Changing a nanobody against a bacterial cupin domain, mutant by mutant

The target was a bacterial quercetin 2,3-dioxygenase C-terminal cupin domain-containing protein.

Target sequence: MRLLGSRDGRDGSISIHQDVNLYTAVLQEGETVSHALADKRVAWLQVVRGAVHLNDQMLTAGDGAAIAQESQITLQGASNDSEVLLFNMAA

Starting nanobody (numbered straight along the chain, with no antibody scheme): QVQLVESGGGLVQPGGSLRLSCAASGFTFSTALMNWYRQVPGQGLEWVTSIAEGLPPFYADSVKGRFTVSRDNPKSTVSLQMNSLKPEDTGVYYCMAFEASGGGTPHWGQGTQVTVSS

The two are predicted to dock like this:
Amino acid sequence: MRLLGSRDGRDGSISIHQDVNLYTAVLQEGETVSHALADKRVAWLQVVRGAVHLNDQMLTAGDGAAIAQESQITLQGASNDSEVLLFNMAA
Amino acid sequence: QVQLVESGGGLVQPGGSLRLSCAASGFTFSTALMNWYRQVPGQGLEWVTSIAEGLPPFYADSVKGRFTVSRDNPKSTVSLQMNSLKPEDTGVYYCMAFEASGGGTPHWGQGTQVTVSS
């Protein structure tokens, strides 16, 4: 996943005033990406277009998921050019 | 305790404009991820836009360039300015707050009806 925004502007991301890390990914069908979710962080996953598997659950465009108490988020593209946003936030 | 109250829906002709408002209470608004979704007749729930403090807003392709989301932290309000409305924009519009400090909890409003019809 690619970091787009963070509190300290690290890794070429836009500096923001809140403790939120914004990530994006565009996945081809079958392509997998993993994201570590640190202790005391939560995430909102938004499917922008296409479809992804979040672990063993399929989400399609417009779907979102709240993620908490997981150390690892695994996404797999369920169609080509599937795009997601991940908001990784301090709990 | 947590409340999200949408308002501003109505009947409008194609090409018209509406401004939706969502008044929030019962949680820390300034750190919440604020969202608009819509329930379009005959389709599932569709994501419209997301706005986090300090980040630019993000929009679904179907509304980009026509809709503008904004937030007013002192008033605990998020707004959606909808211009150049089309019949396919008809639906029930929901405000959603993702409250990270509450353990990653989504909160939903009751919705406001938008009807675009000639």
């Amino acid at each position: 996943m690619r970091l787009l925004g963070s509190r300290d502007g690290r890794d070429g991301s836009i500096s923001i005033h809140q403790d939120v890390n914004l990530y994006t990914a565009v996945l081809q069908e079958g392509e997998t990406v993993s994201h570590a979710l640190a202790d005391k962080r939560v995430a909102w996953l938004q499917v922008v277009r296409g479809a992804v598997h979040l672990n063993d659950q399929m989400l399609t465009a417009g779907d979102g998921a709240a993620i908490a108490q997981e150390s690892q988020i695994t996404l797999q593209g369920a169609s080509n050019d599937s795009e997601v946003l991940l908001f990784n936030m301090a709990a | 305790q947590v409340q999200l109250v949408e308002s501003g829906g109505g009947l409008v002709q194609p090409g018209g404009s509406l401004r939706l408002s969502c008044a929030a209470s019962g949680f820390t608004f300034s750190t919440a991820l604020m969202n608009w979704y819509r329930q379009v007749p005959g389709q599932g729930l569709e994501w419209v836009t997301s706005i986090a403090e300090g980040l630019p807003p993000f929009y679904a392709d179907s509304v980009k360039g026509r809709f503008t989301v904004s937030r007013d932290n002192p008033k605990s309000t998020v707004s959606l300015q909808m211009n150049s409305l089309k019949p396919e924009d008809t639906g029930v519009y929901y405000c959603m707050a993702f409250e990270a400090s509450g353990g990653g909890t989504p909160h939903w409003g009751q919705g406001t009806q938008v009807t675009v019809s000639s």

All structures and binding effects here came from prediction, and none was measured in a lab.

The first mutant was S50I+E53R, both in the nanobody's CDR2. S50 lay against target F87, while E53 touched target Q18 and made a backbone hydrogen bond to it. With the pair in place, the binder was predicted to fall far short of the starting design, which stayed the incumbent. I50 still met F87, but R53 only grazed target I16 and Q18. Losing the hydrogen bond may have hurt, though neither change could be blamed alone.

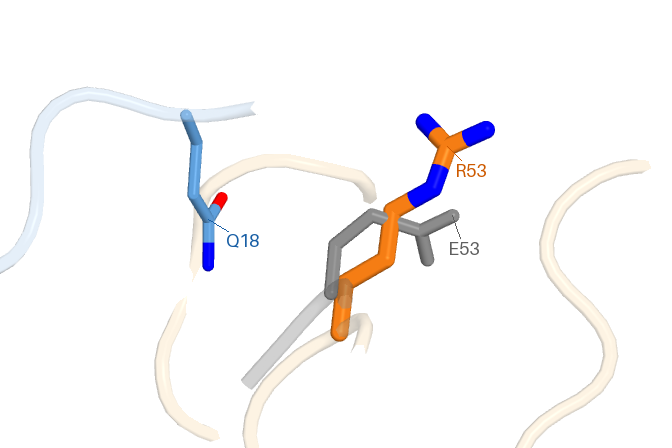
E53R beside target Q18, with the old side chain in gray, the new one in orange and target residues in blue. In every panel, a dashed line is a polar contact in that particular model; a bond that most other predictions lack is treated as absent in the text.

Next came A100L+P106L in CDR3, where A100 rested on target M89 and P106 on target W44. Here the changes lowered predicted binding sharply, and the model could not place the binder reliably. Extra bulk or the loss of proline's stiffness might have upset the loop, but there were no trustworthy contacts to check.

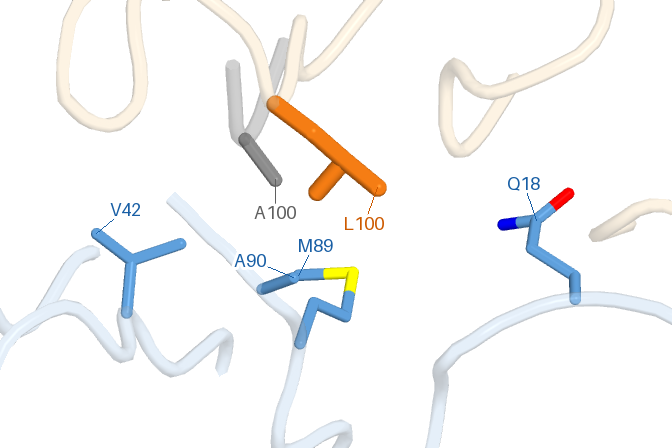
A100L with target Q18, V42, M89 and A90.

S101T added a methyl group to a CDR3 residue that just brushed target A90 and A91. The computed change in binding was essentially nil, so S101 stayed. Threonine settled against A91, while framework Y37 stopped packing against target Q46. A small gain at the rim apparently counted for little.

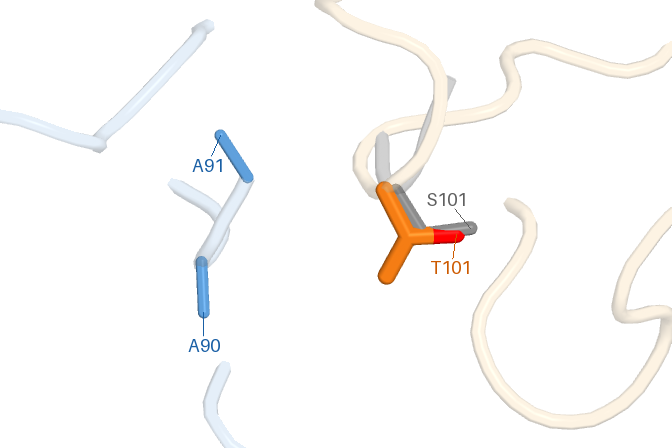
S101T with target A90 and A91.

S30G removed a CDR1 side chain at the fringe of target Q18. With glycine there, the binder appeared to match the incumbent in the prediction, and the change was not kept. G30 remained just as marginal, suggesting that the serine had contributed little.

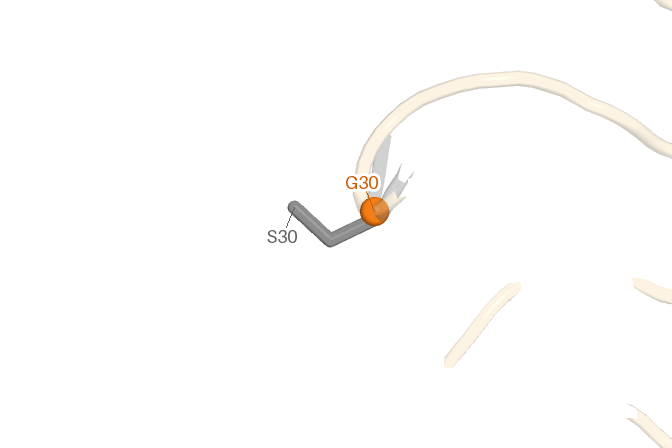
S30G, with no target residue near enough to draw.

L55M replaced a CDR2 leucine that lay against target I16 and L22. Here modelled binding held steady, and leucine stayed. Methionine kept I16 and traded L22 for target F87, while binder A32 and E53 gained backbone hydrogen bonds to target Q18 and H17, respectively. One flexible hydrophobic side chain seemed able to stand in for another, and the added bonds brought no net benefit.

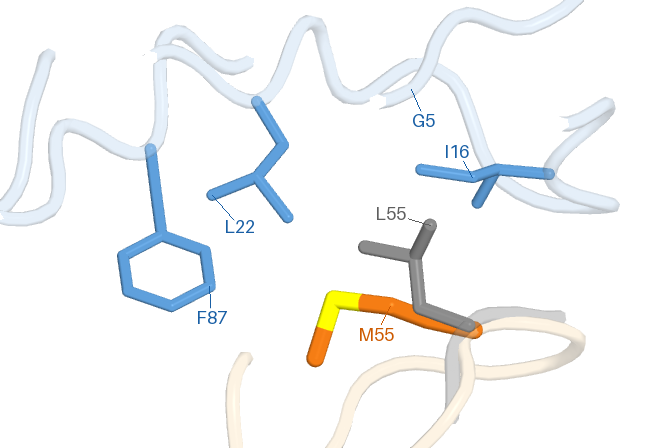
L55M with target G5, I16, L22 and F87.

G103D put a charge on a CDR3 glycine that skimmed target V42 and A68. The predicted effect on binding was a decrease, so it was dropped. Aspartate only grazed A68, and binder F98 lost target A66, with further packing lost at binder Y37 and E53. The loop may have needed glycine's flexibility, and these nonpolar neighbors offered a carboxylate no partner.

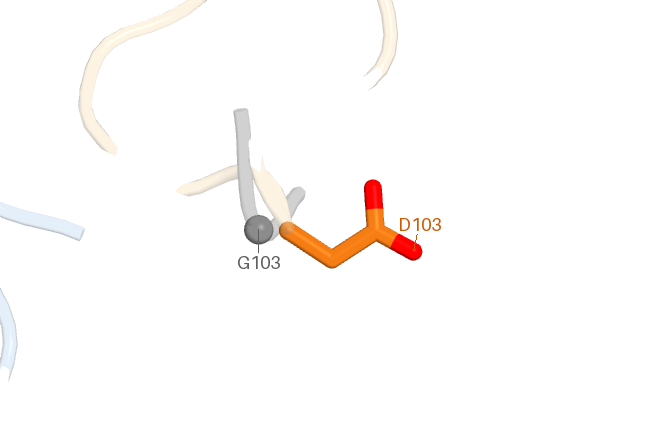
G103D, with no target residue within drawing range.

F58Y+A100Y introduced tyrosines in CDR2 and CDR3. F58 had leaned on target L22 and L85, and A100 on target M89. With both in place, the binder was predicted to perform about like the incumbent, which stayed. Y58 touched target L4 and L22, Y100 reached target V20 as well as M89, and binder L33 lost M89. Position 100 evidently had room for a ring, although opposing effects could have cancelled.

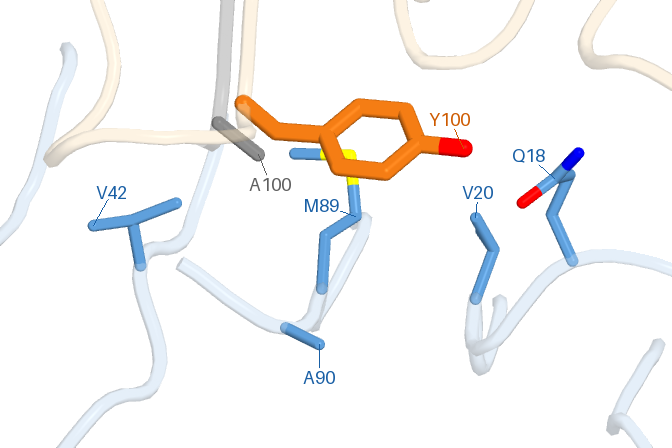
A100Y with target Q18, V20, V42, M89 and A90.

A52M lengthened a CDR2 residue that hardly reached target Q18. Here the change raised predicted binding, and the mutant became the incumbent. Methionine stretched across target V20, F87 and M89, probably covering a hydrophobic strand surface that alanine had left unfilled. Binder T31 also picked up target Q18, and framework W47 gained a backbone hydrogen bond with target G62, although a few other contacts slipped.

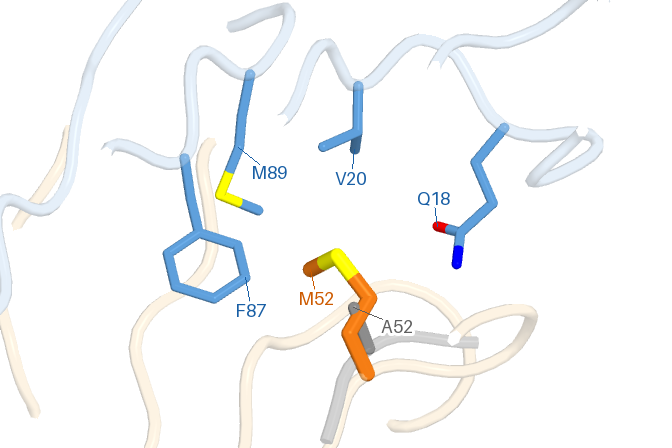
A52M with target Q18, V20, F87 and M89.

On that background, F58W enlarged the ring that now sat against target L22, L85 and F87. Computed binding went down, and F58 was retained. Tryptophan touched the same residues, so the contacts did not explain the loss. A poorer fit for the larger ring was one possibility.

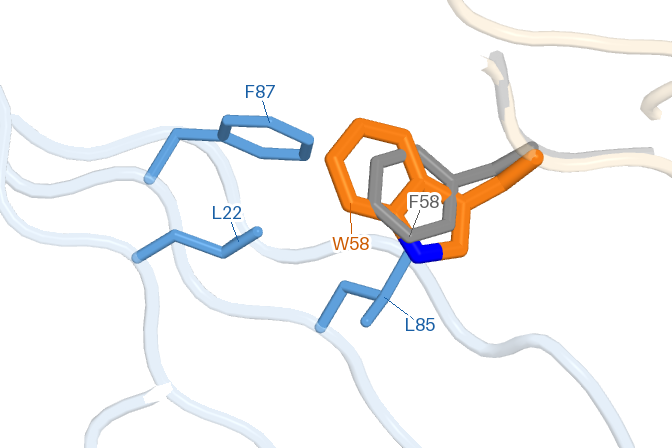
F58W with target L22, L85 and F87.

L55I moved the branch point of a side chain that contacted target I14, I16 and L22. With isoleucine in place, the binder looked level with the incumbent in the model, so leucine remained. I55 held on to I16 alone, which suggested that the other contacts were dispensable in this setting.

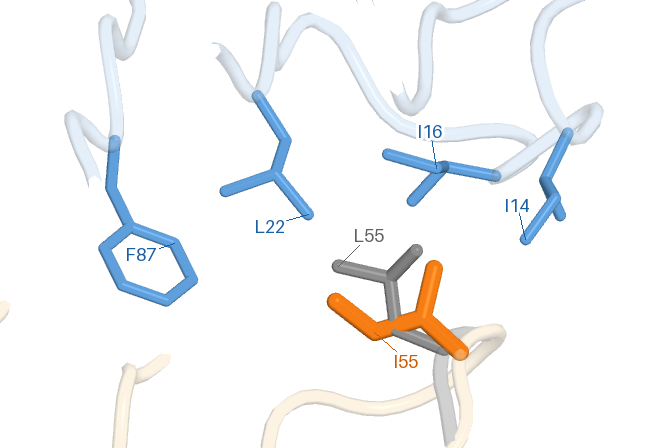
L55I with target I14, I16, L22 and F87.

M52L+P106K combined changes in CDR2 and CDR3. M52 covered target V20, F87 and M89, and P106 met target W44 and A66. Here predicted binding rose, and both changes were carried forward. L52 kept V20 and F87, K106 kept W44, and binder W47 lost its backbone bond to target G62. Lysine can lie favorably along a tryptophan ring, but the trimmed contacts gave no clear explanation, and neither change was tested alone.

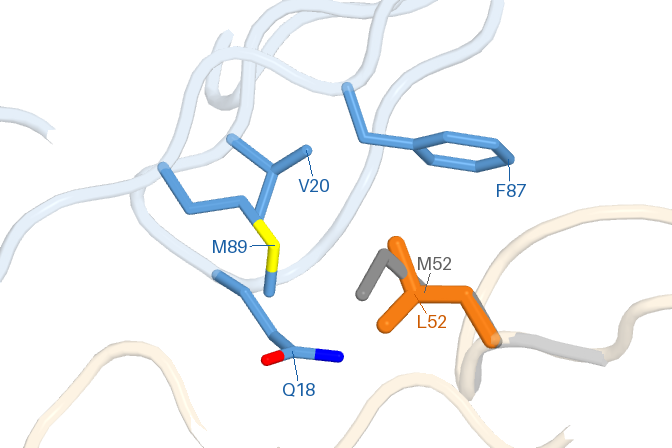
M52L with target Q18, V20, F87 and M89.

L55F+F58Y altered neighboring CDR2 side chains. L55 touched target I14, I16 and L22, and F58 touched target L22, L85 and F87. The modelled result was a drop in binding, and the pair was discarded. F55 spread over target G5, I16, V20 and L22, but Y58 lost F87, and both F55 and binder P56 were out of contact with target I14. The rings may have crowded each other, since F58Y had been tolerated in an earlier pair with leucine at 55.

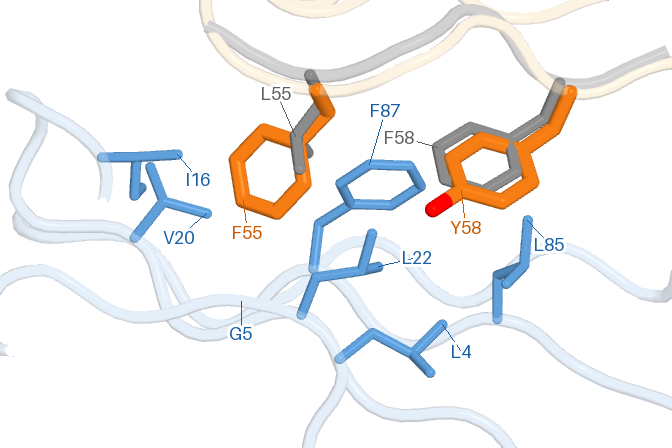
L55F+F58Y with target L4, G5, I16, V20, L22, L85 and F87.

T31S+L52I changed CDR1 T31, which rested against target Q18, and L52, which lay on target V20 and F87. With these in place, the binder was expected to underperform the incumbent, so neither was kept. S31 only brushed Q18 and target M89, while I52 added both to its contacts. Either the missing threonine methyl or branching close to the backbone at 52 could have been responsible.

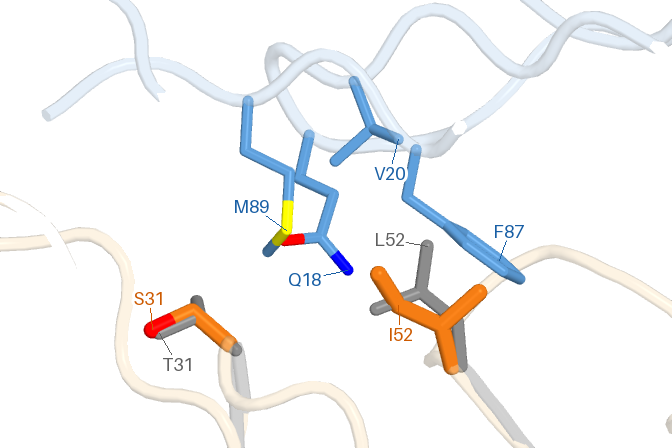
T31S+L52I with target Q18, V20, F87 and M89.

F98M replaced the CDR3 ring nestled among target V42, A43, W44, A66 and M89. Here predicted binding fell steeply, no dependable binding arrangement emerged, and F98 stayed. Hydrophobicity alone was apparently insufficient, and the site probably needed a flat, rigid ring beside W44.

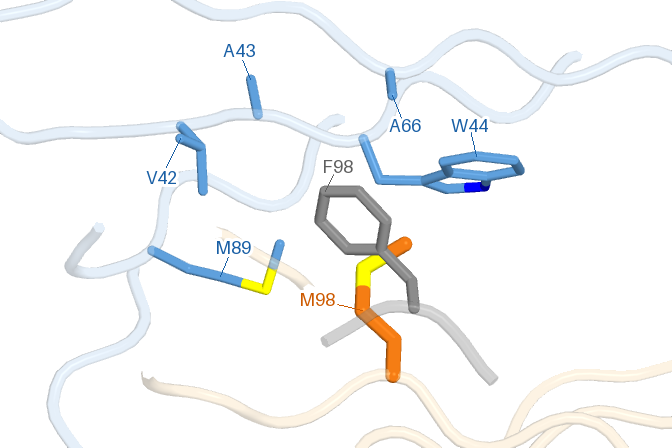
F98M with target V42, A43, W44, A66 and M89.

G104S gave a side chain to a CDR3 glycine at the edge of target V42. The computed effect was weaker binding, and the change was rejected. Serine made fuller contact with V42, so lost contact was not the cause. As at 103, the loop may have favored a backbone shape that glycine adopts most easily.

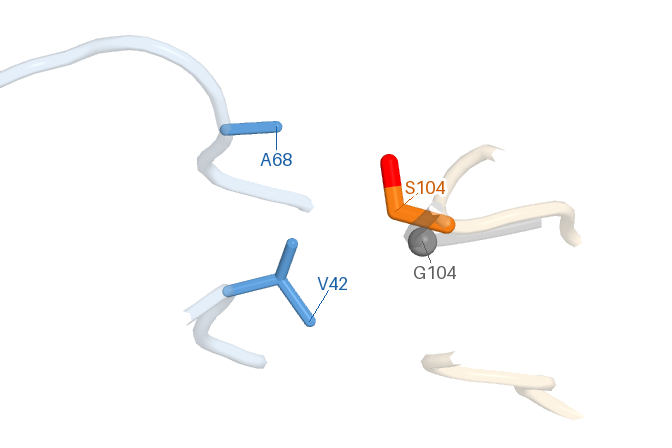
G104S with target V42 and A68.

L55I was then tried on the incumbent carrying L52 and K106, where L55 again touched target I14, I16 and L22. With this change, the binder was predicted to outbind the incumbent and took its place. I55 kept I14 and I16 but not L22, and binder P56 lost I14. In its earlier, neutral appearance, isoleucine had not held I14. The background may have seated it differently, though the contacts alone did not account for a gain over leucine.

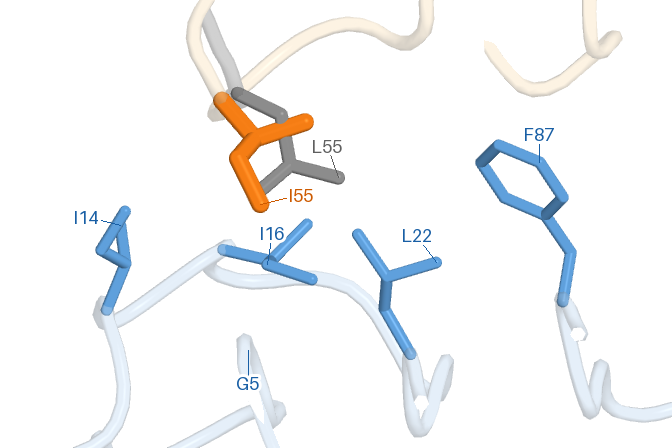
L55I with target G5, I14, I16, L22 and F87.

F98G+G102P paired two CDR3 changes. F98 still occupied the patch of target V42, A43, W44, A66 and M89, while G102 lightly touched target A91. Here modelled binding dropped drastically, the binder's position became uncertain, and both changes were discarded. Given the F98M result, removing the ring was a likely cause, although proline could also have distorted the loop.

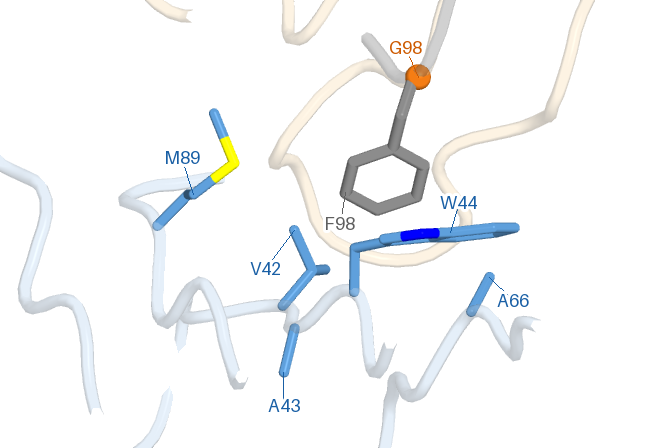
F98G laid onto the earlier design's pose, with target V42, A43, W44, A66 and M89.

F58H put a smaller, polar ring where phenylalanine met target L22, L85 and F87. The predicted change in binding was downward, so F58 stayed. Histidine retained only L85, and target I14 passed from binder I55 to P56. Together with the tryptophan result, this suggested that the patch preferred a nonpolar ring of about phenylalanine's size.

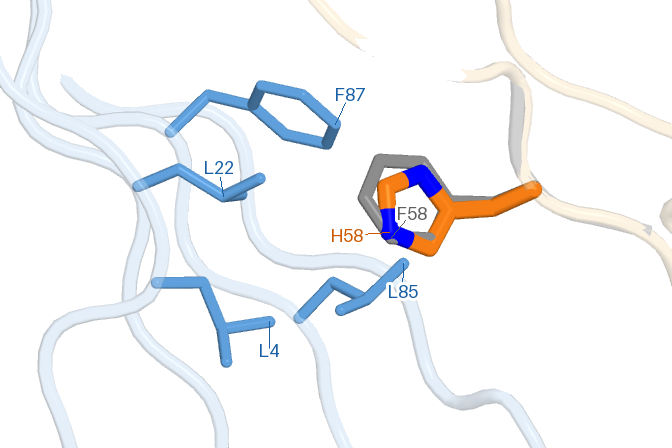
F58H with target L4, L22, L85 and F87.

S50I+L52M+E53R+G54D reworked much of CDR2. S50 by now had no consistent target contact, L52 lay on target V20 and F87, E53 made a backbone hydrogen bond to target Q18, and G54 skimmed target I14, S15 and I16. With all four in place, the binder was predicted to beat the incumbent and replaced it. I50 met F87, M52 covered I16, V20 and F87, and R53 lay along target H17 and Q18. D54 touched I16 and hydrogen bonded to H17, including its backbone. Binder T31 gained a backbone bond to Q18, while binder Y37 lost its bond to target Q46. S50I+E53R had fared very badly on the starting design, so its effect evidently depended on its surroundings. D54's grip on the target loop was a plausible help, but no change could be credited separately.

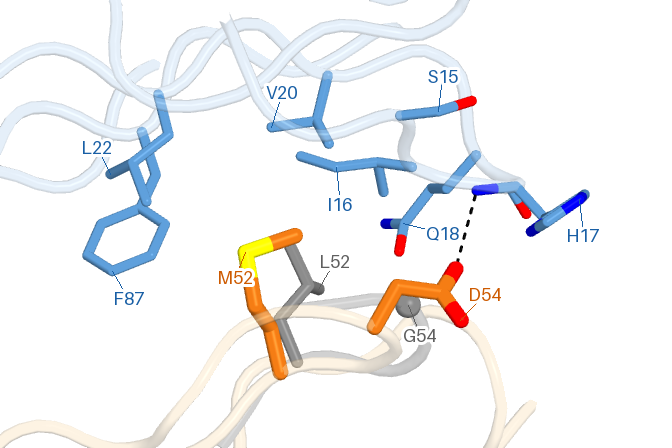
L52M and G54D with target S15, I16, H17, Q18, V20, L22 and F87.

That mutant was the best overall, with a confidently modelled interface and far better predicted binding than the start. It carried S50I+A52M+E53R+G54D+L55I+P106K.

Final nanobody: QVQLVESGGGLVQPGGSLRLSCAASGFTFSTALMNWYRQVPGQGLEWVTIIMRDIPPFYADSVKGRFTVSRDNPKSTVSLQMNSLKPEDTGVYYCMAFEASGGGTKHWGQGTQVTVSS

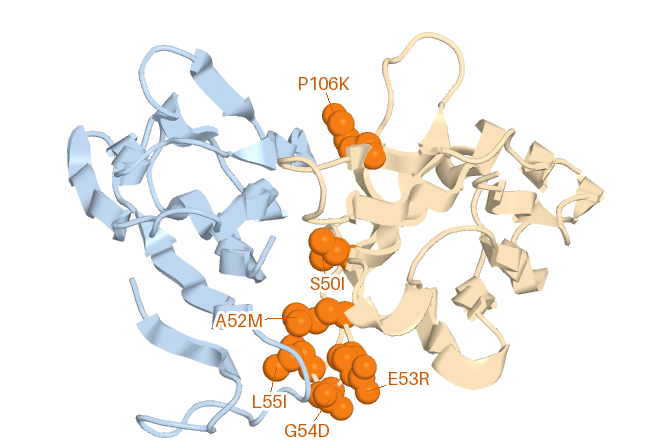
The whole final complex, with the target in pale blue, the binder in pale orange and side chains that differ from the start as orange spheres.

Overall, the predictions favored hydrophobic cover for the target's exposed strands. On the binder, that meant phenylalanine at 98 against target V42, W44, A66 and M89, methionine or leucine at 52 over target V20 and F87, an aliphatic residue such as isoleucine at 55 by target I14 and I16, and phenylalanine at 58 against target L22 and L85. Binder L33 and M96 also met target W44, W47 lay on target Q46, V48 and G62, and D61 formed a salt bridge with target R49, but none of these was varied. The target's H17 and Q18 loop suited polar partners, supplied by binder T31, R53 and D54, though I50, R53, D54 and K106 were supported only in combinations.

The predictions argued against removing the ring at binder position 98, putting tryptophan or histidine at 58, pairing F55 with Y58, or replacing G103 with aspartate or G104 with serine. Small changes at 30 and 101 made little difference, and extra contacts alone were a poor guide to what the model preferred.